# Side-chain swaps in a nanobody against a SirA family protein

The surface this nanobody covers is a mostly helical patch on a SirA family protein from Pasteurellaceae. It mixes hydrophobic and charged side chains, with a loop and a strand at its edge.

Target sequence: MPVLDLRRYHCPIPLLMTKDALEKLAKGHYLEIQFGNTSAVKDFEVLCKEMGYRIISCKKLTALNGQIEYEMKISN

Starting nanobody: DVQLVESGGGLVQPGGSLRLSCAASESIFRRNTLAWYRQGPGEQRELVAVITSEGNPYYADSVKGRFTISRDNAKNMVYLLMSNLRPEDTAVYYCNRLVGGPWGQGTQVTVSS

Predicted complex (target, then binder):
Amino acid sequence: MPVLDLRRYHCPIPLLMTKDALEKLAKGHYLEIQFGNTSAVKDFEVLCKEMGYRIISCKKLTALNGQIEYEMKISN
Amino acid sequence: DVQLVESGGGLVQPGGSLRLSCAASESIFRRNTLAWYRQGPGEQRELVAVITSEGNPYYADSVKGRFTISRDNAKNMVYLLMSNLRPEDTAVYYCNRLVGGPWGQGTQVTVSS
Repeated sequence: MPVLDLRRYHCPIPLLMTKDALEKLAKGHYLEIQFGNTSAVKDFEVLCKEMGYRIISCKKLTALNGQIEYEMKISN
Repeated sequence: DVQLVESGGGLVQPGGSLRLSCAASESIFRRNTLAWYRQGPGEQRELVAVITSEGNPYYADSVKGRFTISRDNAKNMVYLLMSNLRPEDTAVYYCNRLVGGPWGQGTQVTVSS
């Protein structure tokens, strides 16, 4: 399962990178994205809905430095 | 067969300009968002500029207002016009798809007085 680390990017780059990766995702395969507090969970939810992709899970995590991060798994 | 060829780099004085070019196969350029990245000595490769297949550009804050990305889909070329260059712009510059790899050799840009 490929993992796309978006934590170092700001709007609109995380969404553009996710869109590009999803367009190449084969049916029955998964993509994991990792993003931080510079991105909103809702924006990825809207993107997936508009593109017809399913969000399998979204985990809220606390990084070692105490910042909130997310891991989202997306299915084609 | 996928190949990426960056060119146009060189030595330039602060305040100068350079135009970088990238040639690649149609399979890289067709319907893809394209990007320029750069890597300075001992640094991670960082995103510099992005251009969508529709031609919409986006820039890193460090280069906004100084750099212009463009594409020519008929020639499968992407360009980076760099103006008002600063010593901190010194790096090897690479082109690719936005979520890309494998990478070309890049083109060296050196800004020094």

Every structure and binding effect here is computed, not measured. Each mutant is compared with the template, the best design so far. Swaps are always in the nanobody, which is numbered sequentially rather than by an antibody scheme.

## Arginine in place of Leu98

How does this CDR3 swap change binding?

Prediction: It erodes binding. A hydrophobic side chain becomes charged, but neither design settles into a reliable pose, so contacts cannot explain the loss. The starting design remains the template.

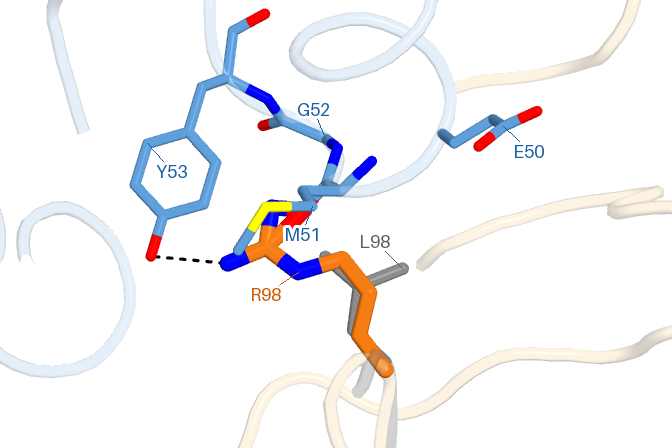
Arginine (orange) in place of Leu98 (gray) near target Glu50, Met51 and Tyr53 (blue), with the old binder laid onto the new pose. Dashes in these pictures mark polar contacts in a single prediction; the discussion ignores those that don't recur across predictions.

## Valine in place of Tyr58, tyrosine in place of Arg97, arginine in place of Leu98

Do these CDR2 and CDR3 swaps disrupt association with the target?

Prediction: Yes, association suffers. Both poses are again uncertain, leaving no contacts to interpret. The template stays.

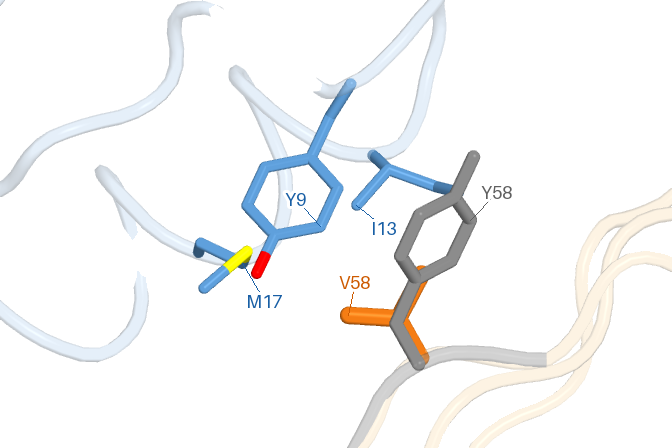
Valine in place of Tyr58 near target Tyr9, Ile13 and Met17, with the old binder laid onto the new pose.

## Tryptophan in place of Asn32

Is this CDR1 mutant a stronger binder, a weaker binder or unchanged?

Prediction: Stronger binder. The nanobody now adopts a credible pose, although the large new ring makes no lasting target contact, so its benefit may be indirect. This mutant becomes the template.

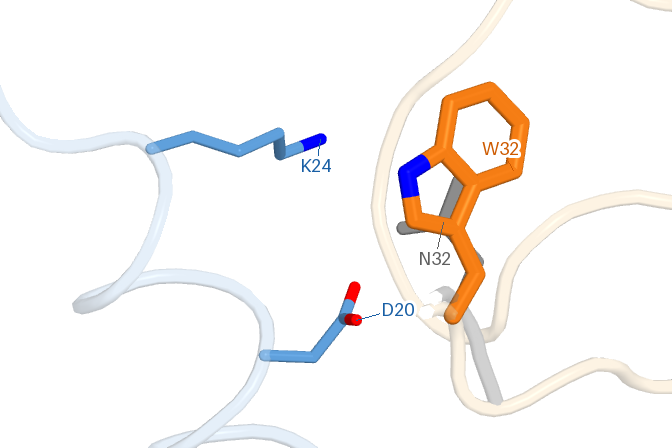
Tryptophan in place of Asn32, with target Asp20 and Lys24.

## Phenylalanine in place of Val50, tryptophan in place of Tyr58, leucine in place of Val99

What do these CDR2 and CDR3 swaps do to binding?

Prediction: They erode it severely. In the template, Val50 rests on target Ile13, and Tyr58 on target Pro12 and Leu16. Val99 lies against target Leu4, Met17 and Asp20, while its backbone hydrogen-bonds to Asp20 and Lys24. The mutant has no dependable pose. All three replacements are larger, so crowding is plausible. None is kept.

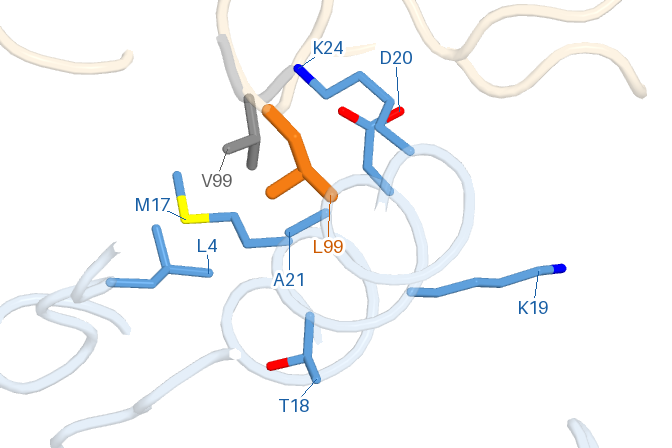
Leucine in place of Val99 near target Leu4, Met17, Asp20 and Lys24, with the mutant laid onto the template's pose.

## Asparagine in place of Arg97

Does this CDR3 swap disrupt association?

Prediction: No, association is essentially unaffected. Arg97 forms a salt bridge with target Asp20 but also sits near the positive target Lys24, so attraction and repulsion may offset each other. The mutant docks differently, with Asn97 just grazing target Glu50, which blurs the comparison. The template stays.

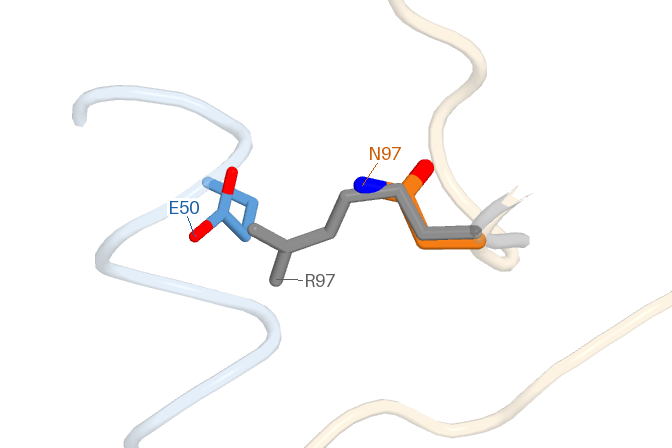
Asparagine in place of Arg97 near target Glu50, with the old binder laid onto the new pose.

## Isoleucine in place of Tyr58, tryptophan in place of Arg97, arginine in place of Val99

Where does this mutant belong: stronger, weaker or unchanged?

Prediction: Much weaker. The swaps remove the ring lying on target Pro12 and Leu16, give up the salt bridge to target Asp20, and put a charge where valine meets target Leu4 and Met17. Any of these could explain why the pose becomes uncertain. All are dropped.

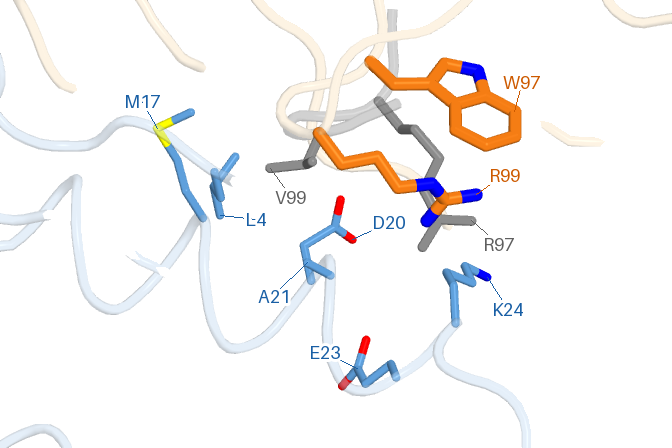
Arginine in place of Val99 and tryptophan in place of Arg97, with target Met17, Asp20 and Lys24.

## Asparagine in place of Tyr58, methionine in place of Leu98

How does this pair change binding?

Prediction: It weakens binding sharply. Tyr58 covers target Pro12 and Leu16, and Leu98 nestles against target Leu16, Met17 and Asp20. With a small polar group at one site and a flexible chain at the other, no clear pose remains. Poorer hydrophobic packing is a likely cause, and the template stays.

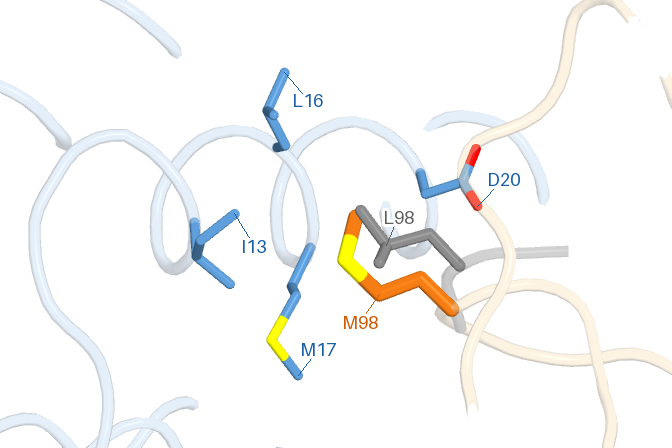
Methionine in place of Leu98, with target Ile13, Leu16, Met17 and Asp20.

## Phenylalanine in place of Leu98, tyrosine in place of Gly100

Do these CDR3 swaps disrupt association?

Prediction: Yes, badly. Rings replace the leucine on target Leu16 and Met17 and a glycine that only brushes target Lys24, and the pose becomes unreliable. Added bulk or lost backbone freedom could be responsible. Neither swap is kept.

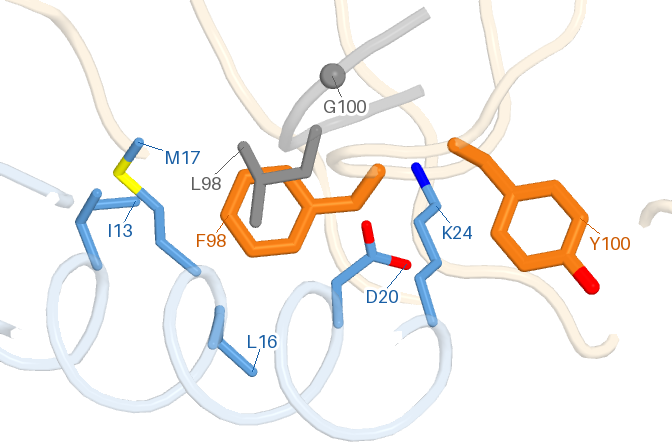
Phenylalanine in place of Leu98 and tyrosine in place of Gly100, with target Leu16, Met17 and Lys24.

## Valine in place of Leu98

Sort this mutant: stronger binder, weaker binder or no change.

Prediction: Much weaker binder. This swap alone leaves the pose undefined. Valine is hydrophobic too, but shorter and branched nearer the backbone, which suggests that target Leu16 and Met17 need leucine's reach and shape. Leu98 stays.

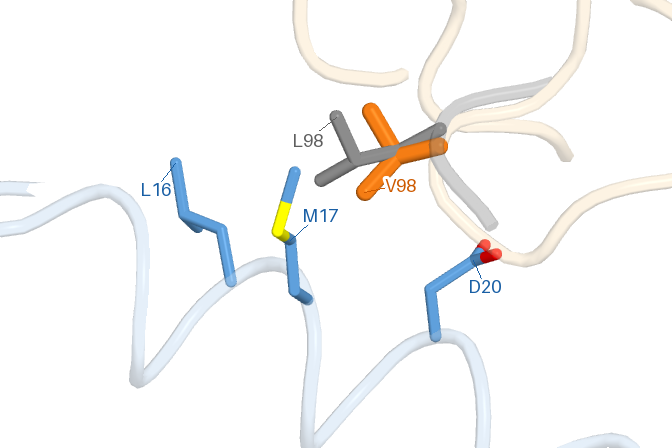
Valine in place of Leu98 near target Leu16, Met17 and Asp20, with the mutant laid onto the template's pose.

## Asparagine in place of Thr33, methionine in place of Leu34

Explain briefly how these CDR1 swaps change binding.

Prediction: They boost it greatly. Thr33 hardly reaches target Asp20, whereas the amide-bearing Asn33 presses against it and forms a hydrogen bond. Trp32 now lies across target Asp20, Glu23 and Lys24. Meanwhile, Asp20 loses its salt bridge with binder Arg97 and its hydrogen bond to the Val99 backbone.

Position 34 has no stable target contact before or after, but could help by shaping the loop, so the credit cannot be divided. This mutant becomes the template.

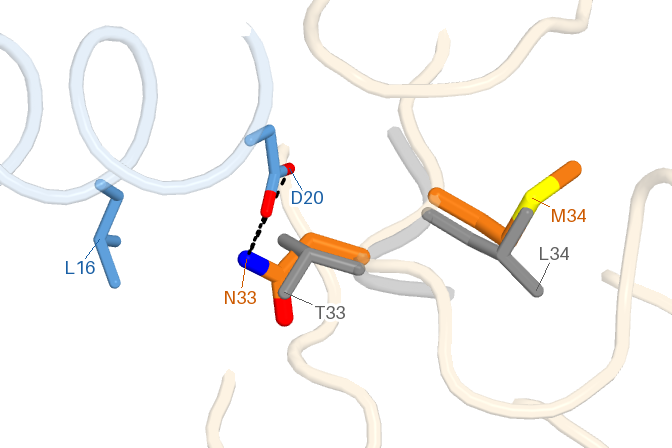
Asparagine in place of Thr33 and methionine in place of Leu34, with target Leu16 and Asp20.

## Serine in place of Asn33, histidine in place of Tyr58, isoleucine in place of Leu98

Do these swaps, one in each CDR, disrupt association?

Prediction: Yes, severely, and no trustworthy pose remains. Serine may be too short to bond with target Asp20, histidine offers target Pro12 and Leu16 a smaller, more polar ring, and isoleucine presents a different shape to target Leu16 and Met17. Their effects cannot be separated, and the template stays.

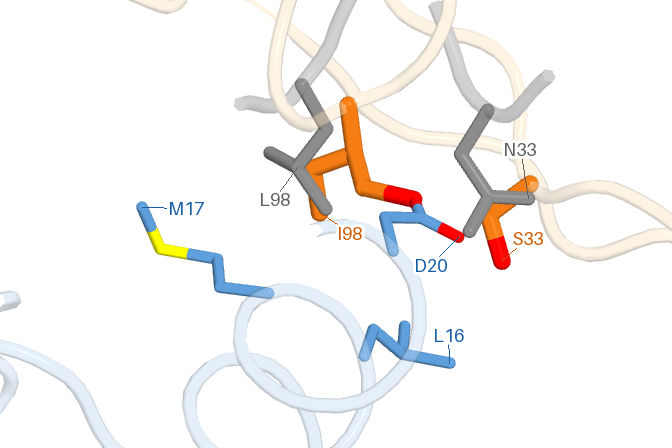
Isoleucine in place of Leu98 and serine in place of Asn33, with target Leu16, Met17 and Asp20.

## Isoleucine in place of Phe29, arginine in place of Ser53, glutamate in place of Arg97

Is this mutant stronger, weaker or unchanged?

Prediction: Stronger binder. In CDR2, Ser53 has no regular partner, while Arg53 forms salt bridges with target Asp20 and Glu23, despite the positive target Lys19 nearby. In CDR3, Glu97 turns a like-charge encounter with target Lys24 into a salt bridge. Position 29, in CDR1, makes no consistent contact either way. Better charge matching probably explains the gain, and all three swaps enter the template.

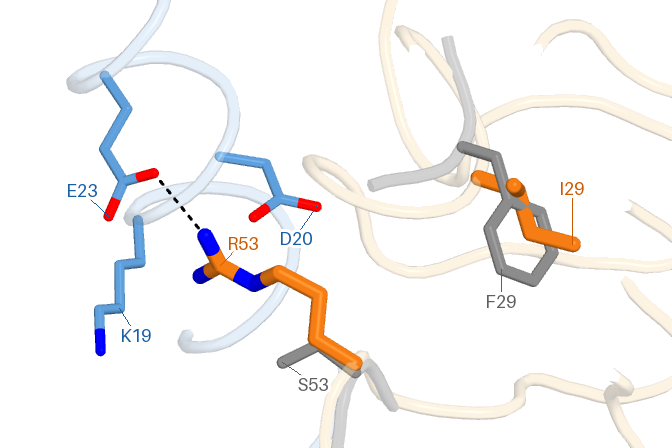
Arginine in place of Ser53 and isoleucine in place of Phe29, with target Lys19, Asp20 and Glu23.

## Aspartate in place of Glu97

What does this swap do to binding?

Prediction: It erodes binding. The salt bridge with target Lys24 survives, but that lysine's hydrogen bond to the binder's Val99 backbone disappears. The shorter acid may hold the lysine where it cannot serve both partners. Glu97 stays.

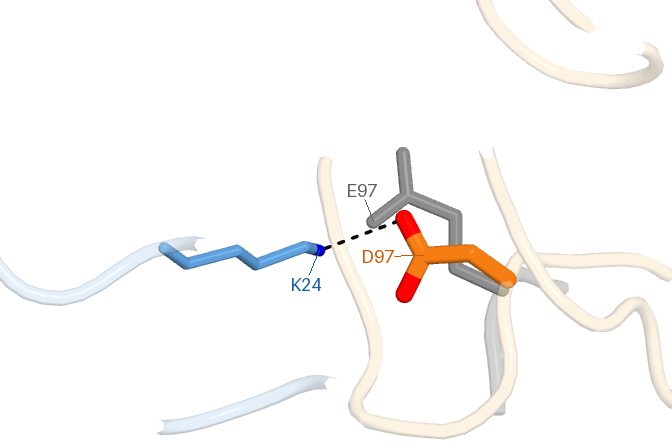
Aspartate in place of Glu97, with target Lys24.

## Tyrosine in place of Arg53

Does this swap disrupt association?

Prediction: Yes, association weakens. The neutral tyrosine finds no lasting contact, and the salt bridges to target Asp20 and Glu23 are gone. Those attractions apparently outweigh any repulsion from target Lys19. Arg53 stays.

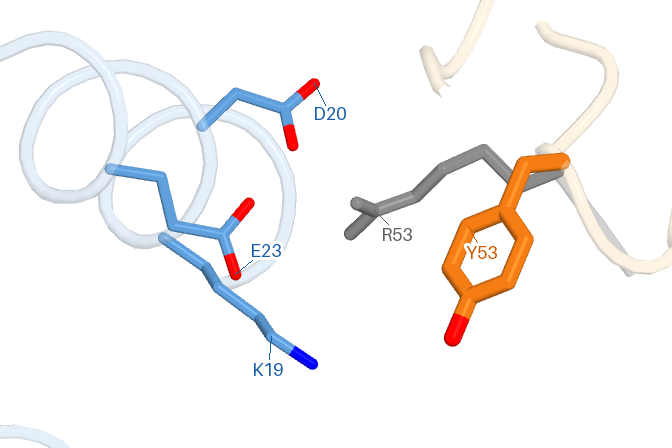
Tyrosine in place of Arg53, with target Lys19, Asp20 and Glu23.

## Glutamine in place of Val99

Which bin fits this mutant: stronger, weaker or no change?

Prediction: Much weaker. Val99 fits against target Met17, Asp20 and Ala21, with a backbone hydrogen bond to target Lys24. Gln99 only skims these four residues. A long polar side chain seems ill suited to this partly hydrophobic niche, and Val99 stays.

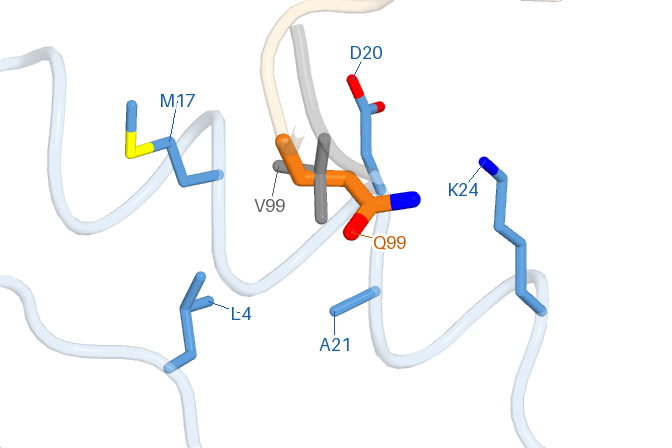
Glutamine in place of Val99, with target Met17, Asp20, Ala21 and Lys24.

## Threonine in place of Gly101

How does this CDR3 swap change binding?

Prediction: It leaves binding about as is. Gly101 makes only glancing contact with target Lys24, and Thr101 has no persistent partner, so the position appears peripheral. The template stays.

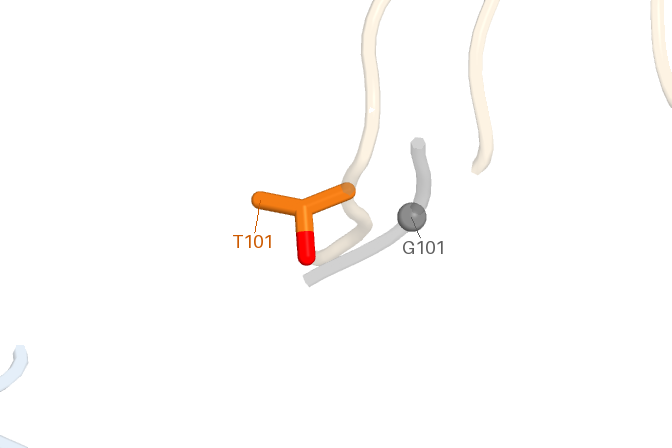
Threonine in place of Gly101, with no target residue close enough to draw.

## Alanine in place of Thr52, methionine in place of Leu98

Does this pair disrupt association?

Prediction: Yes, greatly. Thr52 in CDR2 leans on target Leu16, a contact the smaller alanine loses. Met98 still meets target Leu16 and Met17, though perhaps less snugly. Binder Gln44 gains a hydrogen bond to target Arg8, and Arg53 is no longer close to target Lys19, but these changes evidently do not compensate. Either swap could be the cause, and neither is kept.

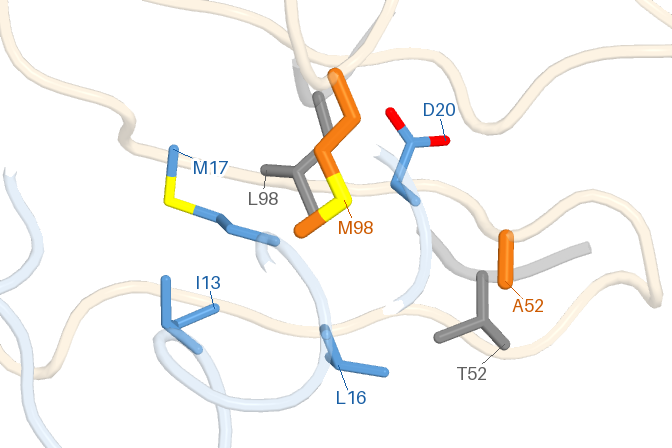
Methionine in place of Leu98 and alanine in place of Thr52, with target Ile13, Leu16 and Met17.

## Glycine in place of Val50

Sort this CDR2 mutant: stronger, weaker or no change.

Prediction: Much weaker. Removing the side chain ends the contact with target Ile13, and binder Trp32 also lifts off target Asp20, Glu23 and Lys24. The valine may therefore help seat the whole nanobody. The template stays.

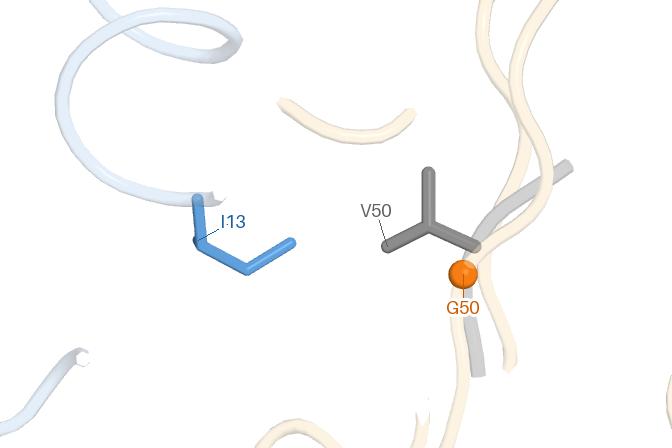
Glycine in place of Val50, with target Ile13.

## What this target wants from a binder

The best design carries Ile29, Trp32, Asn33, Met34, Arg53 and Glu97. It has a confidently modelled interface and is predicted to bind far better than the starting nanobody.

Final sequence: DVQLVESGGGLVQPGGSLRLSCAASESIIRRWNMAWYRQGPGEQRELVAVITREGNPYYADSVKGRFTISRDNAKNMVYLLMSNLRPEDTAVYYCNELVGGPWGQGTQVTVSS

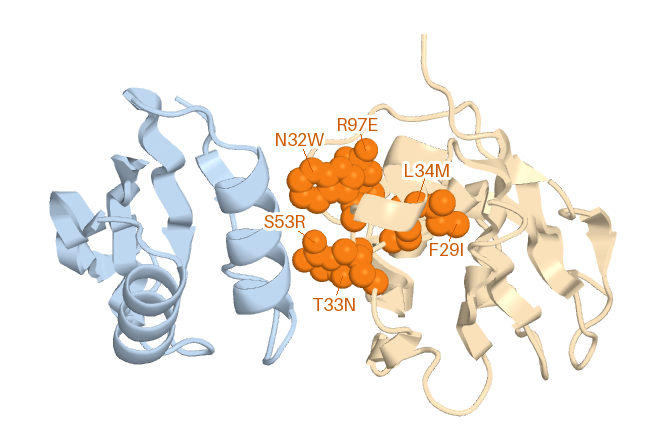
The final complex, with the target pale blue, the binder pale orange and side chains that differ from the start as orange spheres.

On the target's hydrophobic stretch, the predictions favor closely fitted side chains. Binder Val50 covers Ile13, Leu98 covers Leu16 and Met17, and Val99 sits against Met17 and Ala21; single swaps support all three choices. Thr52 on target Leu16 and Tyr58 on target Pro12 and Leu16 also look worth keeping, though they are changed only alongside other residues. Framework Leu47, on target Tyr9 and Ile13, is untested.

On the charged stretch, the predictions favor complementary partners: Asn33 hydrogen-bonding to target Asp20, Arg53 pairing with target Asp20 and Glu23, and Glu97 pairing with target Lys24, which also bonds to the Val99 backbone. The broad ring of Trp32 lies over all three of these target residues.

The predictions argue against removing the side chain at binder position 50, shortening or charging it at 98, placing a long polar one at 99, trading the positive charge at 53 for a neutral ring, or shortening the acid at 97.